# Fitting a helical minibinder to a surface of strands and charged helices

How does a helix bind a surface where nonpolar side chains, exposed backbone and long charged residues lie side by side? Covering the nonpolar parts also takes water away from their polar neighbours, which then need partners of their own. That is the problem posed by our target, a DUF3783 domain-containing protein from Lachnospiraceae.

The target sequence, which may be one domain of the protein, is: MKSMLYINKKDKSKETKVKSVAIFNRIKIESIDSEDLAELPEDAELLYMRGIDRIAMEKFLSDLKKKNIRINLKCVETVTNKDWSLYKLYEEIKREHERIQFNRDN

We start from this 73-residue minibinder: MSPKLEKVEKALEKLERRIAKGSKKMSKKEIREELQDLKSRLLWFMFRNEDGKDDEDLNKLYDRVERLLKKYQ

Modelled complex:
Amino acid sequence: MKSMLYINKKDKSKETKVKSVAIFNRIKIESIDSEDLAELPEDAELLYMRGIDRIAMEKFLSDLKKKNIRINLKCVETVTNKDWSLYKLYEEIKREHERIQFNRDN
Amino acid sequence: MSPKLEKVEKALEKLERRIAKGSKKMSKKEIREELQDLKSRLLWFMFRNEDGKDDEDLNKLYDRVERLLKKYQ
């Protein structure tokens, strides 16, 4: 079953648009506990996908791009990260994104 | 090939050797689960804001995993 967690604490309009694209692509939207959300920064944005294959992922991202929606922190469920807390997941993905950005600038 | 991608390649090679030997008698379900995890790790590389979709090594590994997954459906 294809599903996703999508967090956008700052921009509810974008959140609604991303969730609409997910529904159009038959991706279930998972609920997120308020306690877990509270641990994240006020500007947190994160996309976490489960059970997705390459074709579905590419279509979803293409549909987002057509709406001019870009999400920086994106990941896919793995054996390693599936048991991570939301806070740990966010921090690890943010750290990797910053490392990638640093390498591009240098 | 990046060090992270090389780790996936080595994990896949190790799995392929275990399947070929048959000495541990891995179940079809166990094989599928390990292949699914490797696929997810490769999808993550494609999903990031890198140009992973154009990475020839990444695409070759993904295709190898997909072929094996079809065999063990």

Nothing here is measured in an experiment; both the structures and the effects on binding are computed predictions.

At the start, the binder's second helix lies along the target's strand residues K74 to V76 and the loop that follows. It also meets two target helices, one carrying R54, M57 and E58, the other I93, E96, H97 and I100. The binder's first helix reaches target E96, and its third reaches target R54. Each design is made from the best one so far, which we call the parent sequence, and edits always refer to the binder.

## The central strand and its neighbours

We begin with W44Q, in the second helix. The tryptophan hydrogen-bonds to the backbone of target K74 and rests against target C75, V76, T78 and I93. The design comes out about level in the prediction, so the parent sequence stays. Glutamine keeps the contact with C75 and bonds to the backbone of V76 instead. Apparently a smaller polar side chain that pairs with the strand can stand in for the large ring.

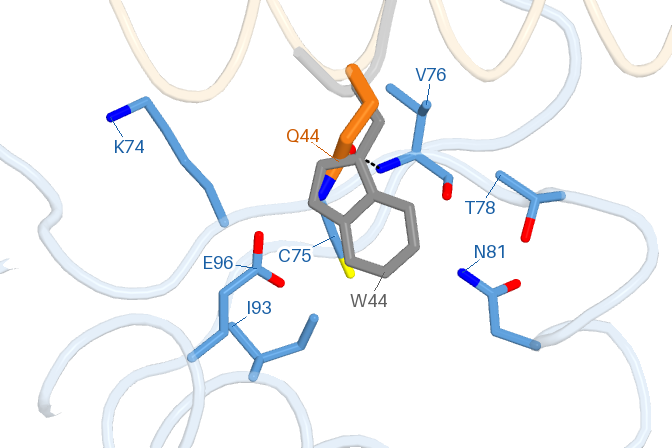
W44Q is shown near target K74, C75, V76 and I93, with the old side chain gray, the new one orange and target residues blue. Throughout, dashed lines are the polar contacts of just the one model drawn; only those that persist from model to model count as bonds in the text.

Next comes W44Q+R48M. The tryptophan on the strand is replaced again, along with an arginine one turn away that touches target E96 and I100 and forms a salt bridge with E96. This design outperforms the parent sequence in silico, and both edits are carried forward. Binder Q44 bonds to the backbone of target V76, while M48 lies against E96 and I100 without the salt bridge. Since W44Q alone makes little difference, the gain probably depends on R48M, either by itself or together with the glutamine.

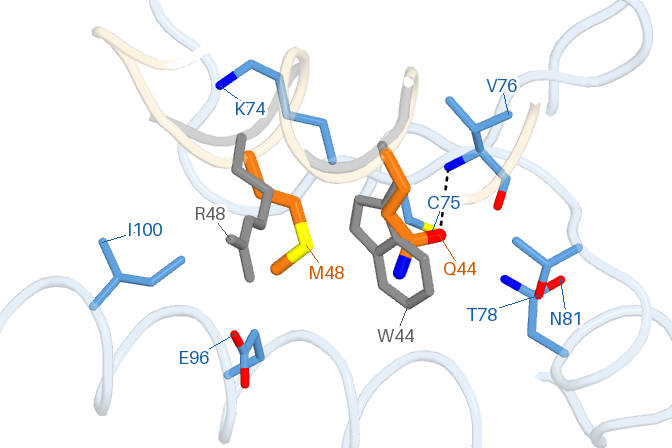
W44Q+R48M is shown with target K74, C75, V76, E96 and I100.

Now consider F47A, in the same helix. The phenylalanine reaches target L47, M49, M57 and L61 as well as the strand from K74 to V76. The design is a better predicted binder and becomes the parent sequence. Alanine touches only target M57 and K74, and keeps the backbone hydrogen bond to K74. Meanwhile binder L43 gains target V76, binder M46 gains target E58, and binder E50 pairs with target K74. The ring may have been propping the helix away from the surface.

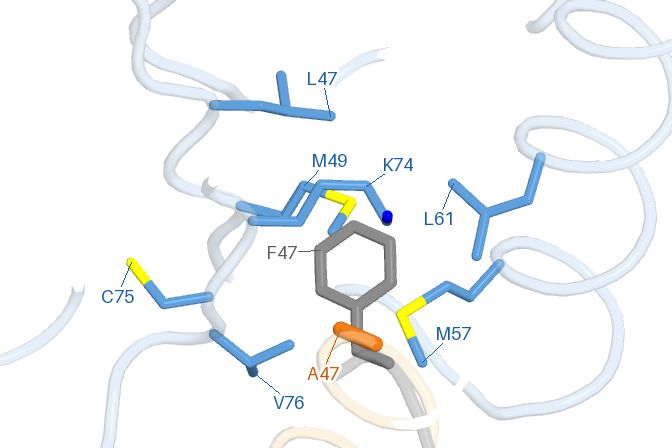
F47A is shown among target L47, M49, M57, L61 and K74 to V76.

## Around target R54

L58F takes us to the third helix, where the leucine makes no lasting contact with the target. In the prediction this design comes out far ahead, and the edit joins the parent sequence. Phenylalanine lies against target R54 and binder K53 now touches target E58, although the salt bridges from binder E50 to target K74 and from binder D51 to target R104 disappear. An aromatic face suits arginine's flat, positively charged end and its hydrocarbon stem, which plausibly explains the gain.

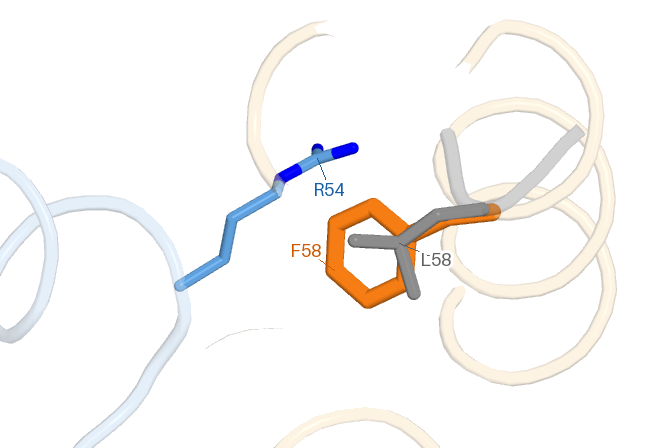
L58F is shown beside target R54.

One turn along, Y62F removes the hydroxyl from a tyrosine that leans on target R54 and hydrogen-bonds to its backbone. Predicted binding is essentially unchanged, and the edit is not kept. The ring still meets R54, suggesting that it matters more here than the hydrogen bond.

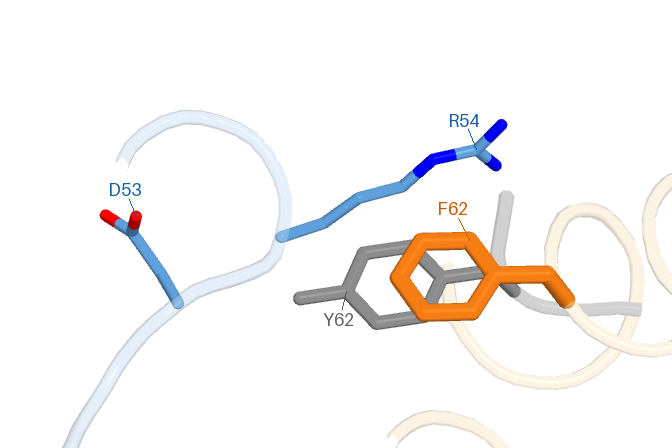
Y62F is shown with target D53 and R54.

Back in the second helix, M46L replaces a methionine that spans target R54, M57 and E58. The design performs about as well as the parent sequence in silico, so methionine stays. Leucine holds R54 and M57, but neither it nor binder K53 touches target E58. A medium-sized nonpolar side chain seems to be enough.

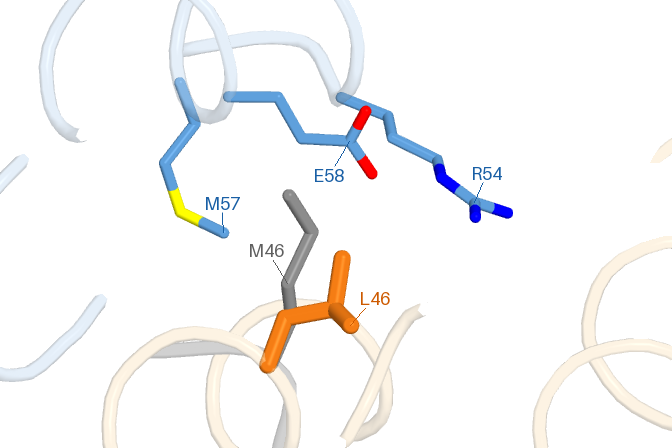
M46L is shown against target R54, M57 and E58.

N59E changes a third-helix asparagine that hydrogen-bonds to target R54. The result is a poorer predicted binder, and it is set aside. Glutamate does form a salt bridge with R54, but binder Q44 leaves target C75 and the V76 backbone and bonds to target N81. Perhaps the new charge pair shifts the binder's seating, or fails to repay the cost of taking water from a carboxylate.

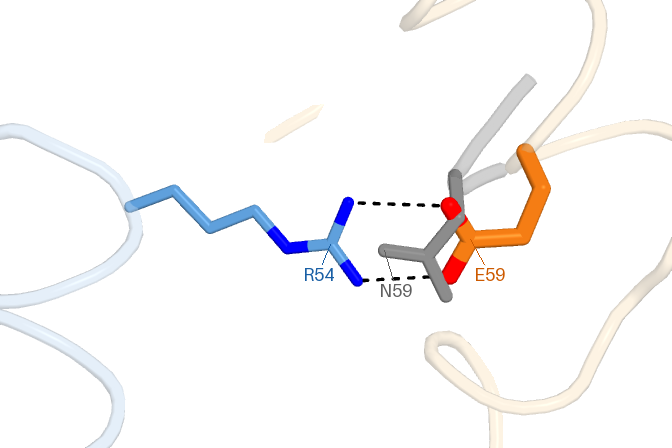
N59E is shown next to target R54.

## The helix bearing target E96

K4M alters the first helix, where the lysine forms a salt bridge with target E96. The design comes out neither ahead nor behind in the prediction, and lysine remains. Methionine still touches E96, with no charge to offer it. The salt bridge probably adds little, as is common when water can compete for both partners.

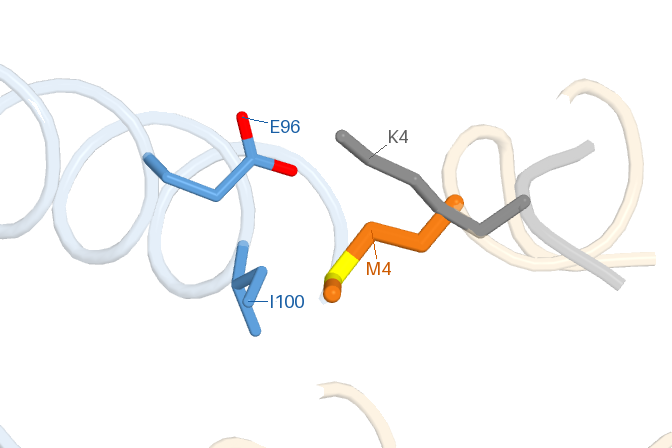
K4M is shown with target E96 and I100.

With M48Y we return to the second helix, whose methionine now lies across target I93, E96, H97 and I100. This design underperforms by a wide margin in silico and is dropped. Of those partners tyrosine keeps only I100, and it hydrogen-bonds to the backbone of target K74. The rigid ring likely cannot follow the surface as the flexible chain does.

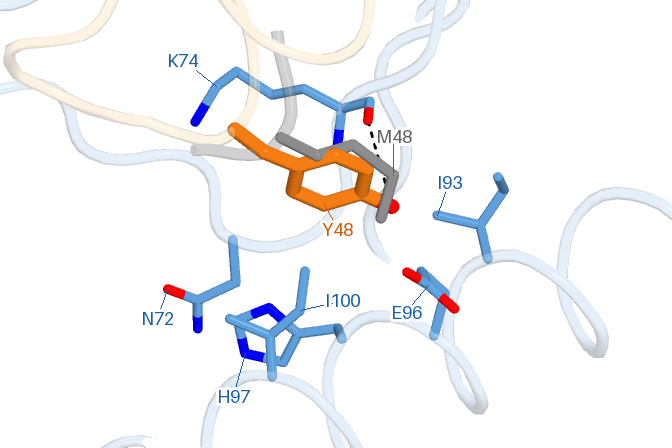
M48Y is shown among target K74, I93, E96, H97 and I100.

## Along the binder's second helix

A47W puts tryptophan in place of the alanine that touches target M57 and K74. It gives a much poorer predicted binder, so alanine stays. The indole reaches widely, to target L47, M49, M57, F60, L61 and the strand, yet binder L43 and Q44 both lose their hold on target V76. Bulk here appears to come at the expense of the neighbours' fit.

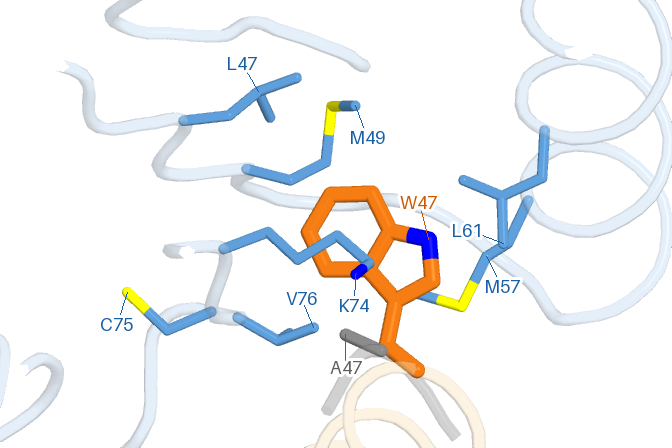
A47W is shown with target L47, M49, M57, L61 and K74 to V76.

A47F swaps that same alanine, next to target M57 and K74, for the original phenylalanine. The design comes out behind in the prediction and is not kept. The ring recovers its former packing partners, while binder L43 loses target M57 and V76. Again, a large side chain seems to keep the helix from settling.

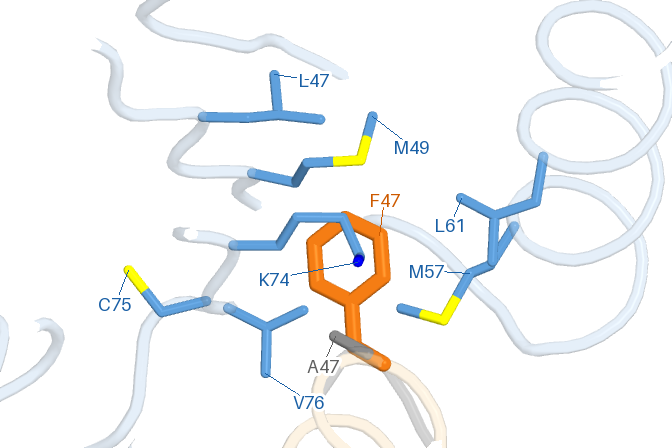
A47F is shown near target L47, M49, M57, L61 and K74 to V76.

S40A+Y62F removes two hydroxyls, one from a second-helix serine touching target T78 and one from the tyrosine bonded to the backbone of target R54. In silico the design roughly ties with the parent sequence, which stands. Alanine still meets T78, and phenylalanine still meets R54. Taken with Y62F alone, this suggests that neither hydroxyl is essential.

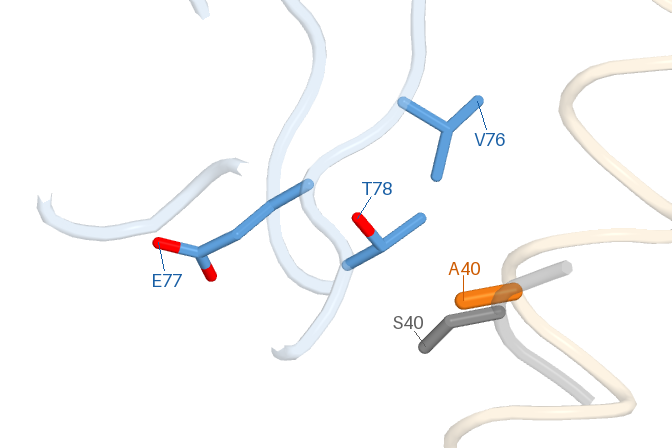
S40A is shown beside target V76, E77 and T78.

M46Y brings tyrosine to the place where methionine covers target R54, M57 and E58. This one underperforms in silico, and we keep methionine. Tyrosine has the same partners, and binder E50 gains a salt bridge with target R104, but binder A47 loses target M57 and binder M48 loses target H97. Since leucine is tolerated, the ring's size or stiffness is a likely cause.

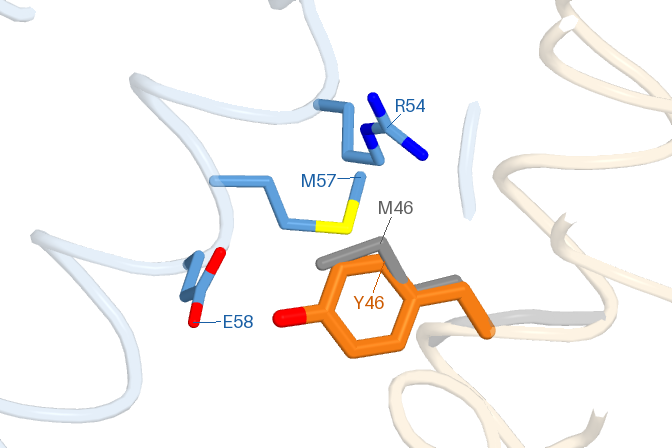
M46Y is shown with target R54, M57 and E58.

A47M offers a flexible side chain where alanine meets target M57 and K74. The design is a poorer predicted binder and goes no further. Methionine adds target M49, C75 and V76, while binder M48 slips off target H97. Every larger residue tried here trails alanine, so the trouble is probably size, and not just the rigidity of a ring.

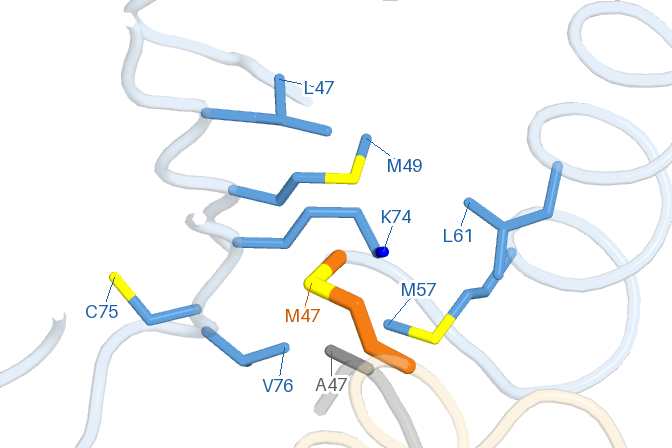
A47M is shown among target M49, M57, K74, C75 and V76.

M48A shortens the methionine lying on target I93, E96, H97 and I100. The prediction puts it about even with the parent sequence, which is retained. Alanine only grazes target K74 and I100, and binder Q44 loses its contacts with the strand; the contacts do not explain why this costs so little. The earlier gain with R48M may therefore owe more to removing arginine than to adding methionine.

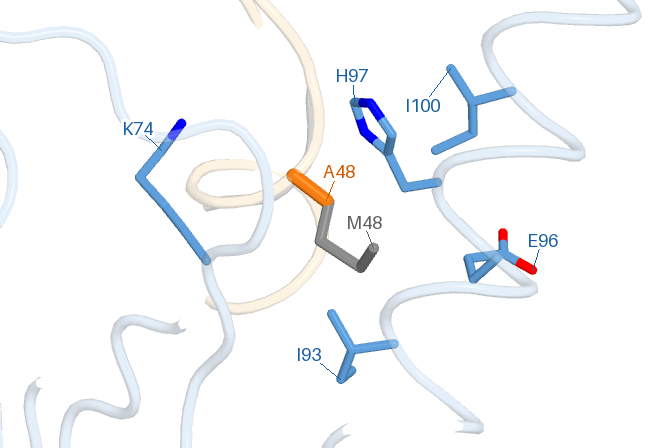
M48A is shown with target K74, I93, E96, H97 and I100.

## Facing target D53 to E58

Y62R places arginine in the third helix, where tyrosine rests on target R54 and bonds to its backbone. The design comes out far behind in the prediction and is discarded. The new arginine still touches R54, bringing positive charges together, and binder F58 and N59 both lose contact with it. Given that phenylalanine is tolerated, repulsion and the loss of the ring probably break up this cluster.

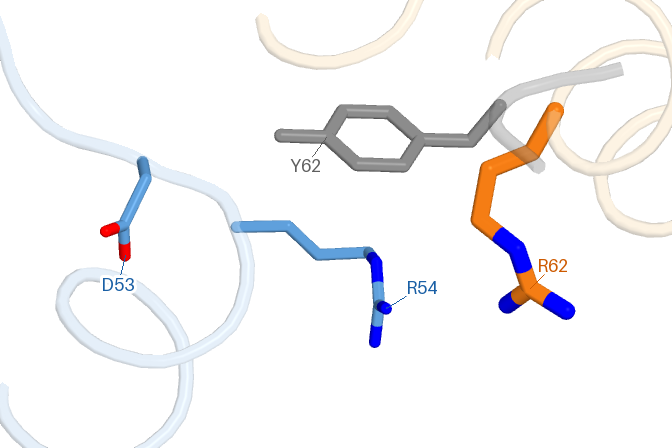
Y62R is shown beside target D53 and R54.

L43F changes a second-helix leucine seated among target D53, R54, M57 and V76. In silico it underperforms the parent sequence, so leucine stays. Phenylalanine keeps those partners and binder Q44 gains a bond to the backbone of target K74, but binder M46 loses target R54 and binder A47 loses target M57. The extra volume may displace the next turn of the helix.

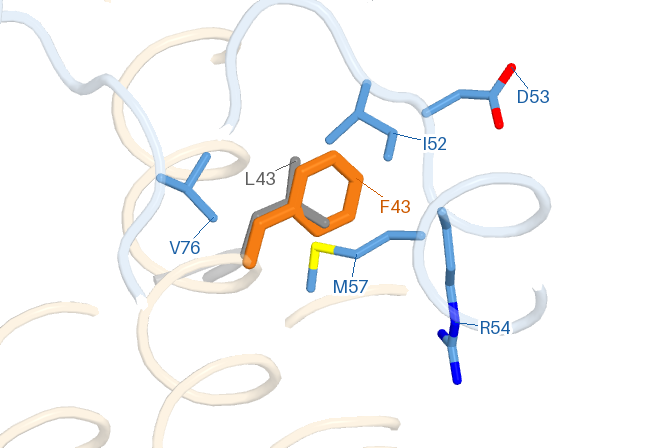
L43F is shown among target I52, D53, R54, M57 and V76.

A11D+K53A edits a first-helix alanine with no persistent target contact and a loop lysine that touches target E58. The design is about as good a predicted binder as the parent sequence, and neither edit is adopted. Binder D11 stays out of the interface, while binder A53 still meets E58 and uses its backbone to hydrogen-bond to target R54. The lysine's charge looks dispensable, though the two effects cannot be separated.

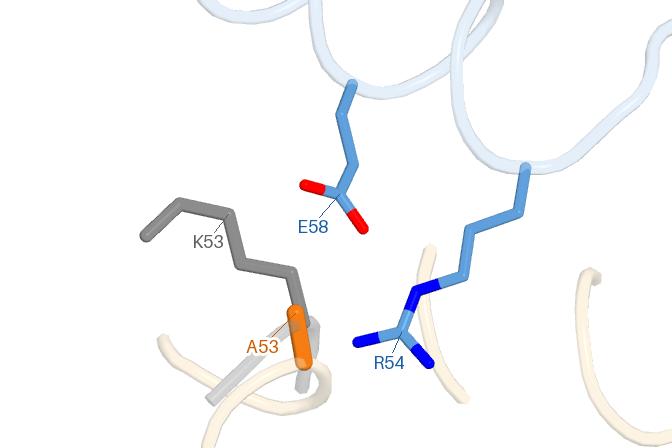
K53A is shown with target R54 and E58.

## The whole interface

The best design overall carries W44Q+F47A+R48M+L58F. It is a far better predicted binder than the starting design, and its interface is modelled with confidence.

Its sequence is: MSPKLEKVEKALEKLERRIAKGSKKMSKKEIREELQDLKSRLLQFMAMNEDGKDDEDFNKLYDRVERLLKKYQ

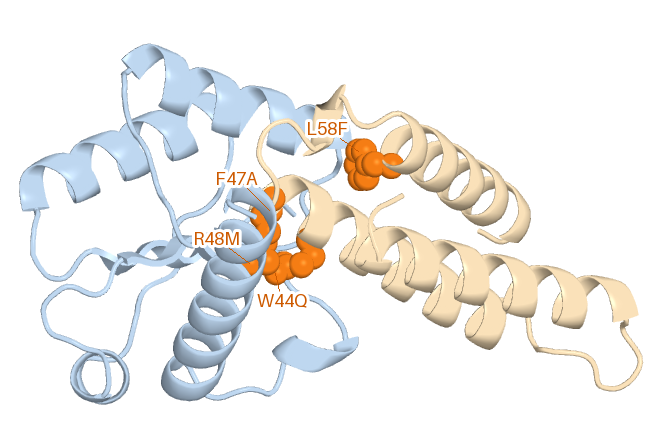
The final complex is shown with the target pale blue, the binder pale orange and the side chains changed by W44Q+F47A+R48M+L58F as orange spheres.

So what does this target want? The predictions favor surrounding target R54 with aromatic rings at binder positions 58 and 62, where 62 can be tyrosine or phenylalanine. Binder D63 supplies a salt bridge to that arginine, but at position 59 neutral asparagine is preferred to glutamate.

Along the binder's second helix, they favor modest side chains: leucine at 43, methionine or leucine at 46, and alanine at 47, all gathered around target M57. Glutamine at 44 can pair with the target's strand backbone, and position 48 accepts methionine or alanine. The lysines at binder positions 4 and 53 and the hydroxyl at 40 appear negotiable.

The predictions argue against arginine at binder position 62 and probably at 48, aromatic rings at 43, 46 and 48, and large side chains at 47. On this surface, they favor a helix whose side chains fit together over a single residue that reaches as much of the target as it can.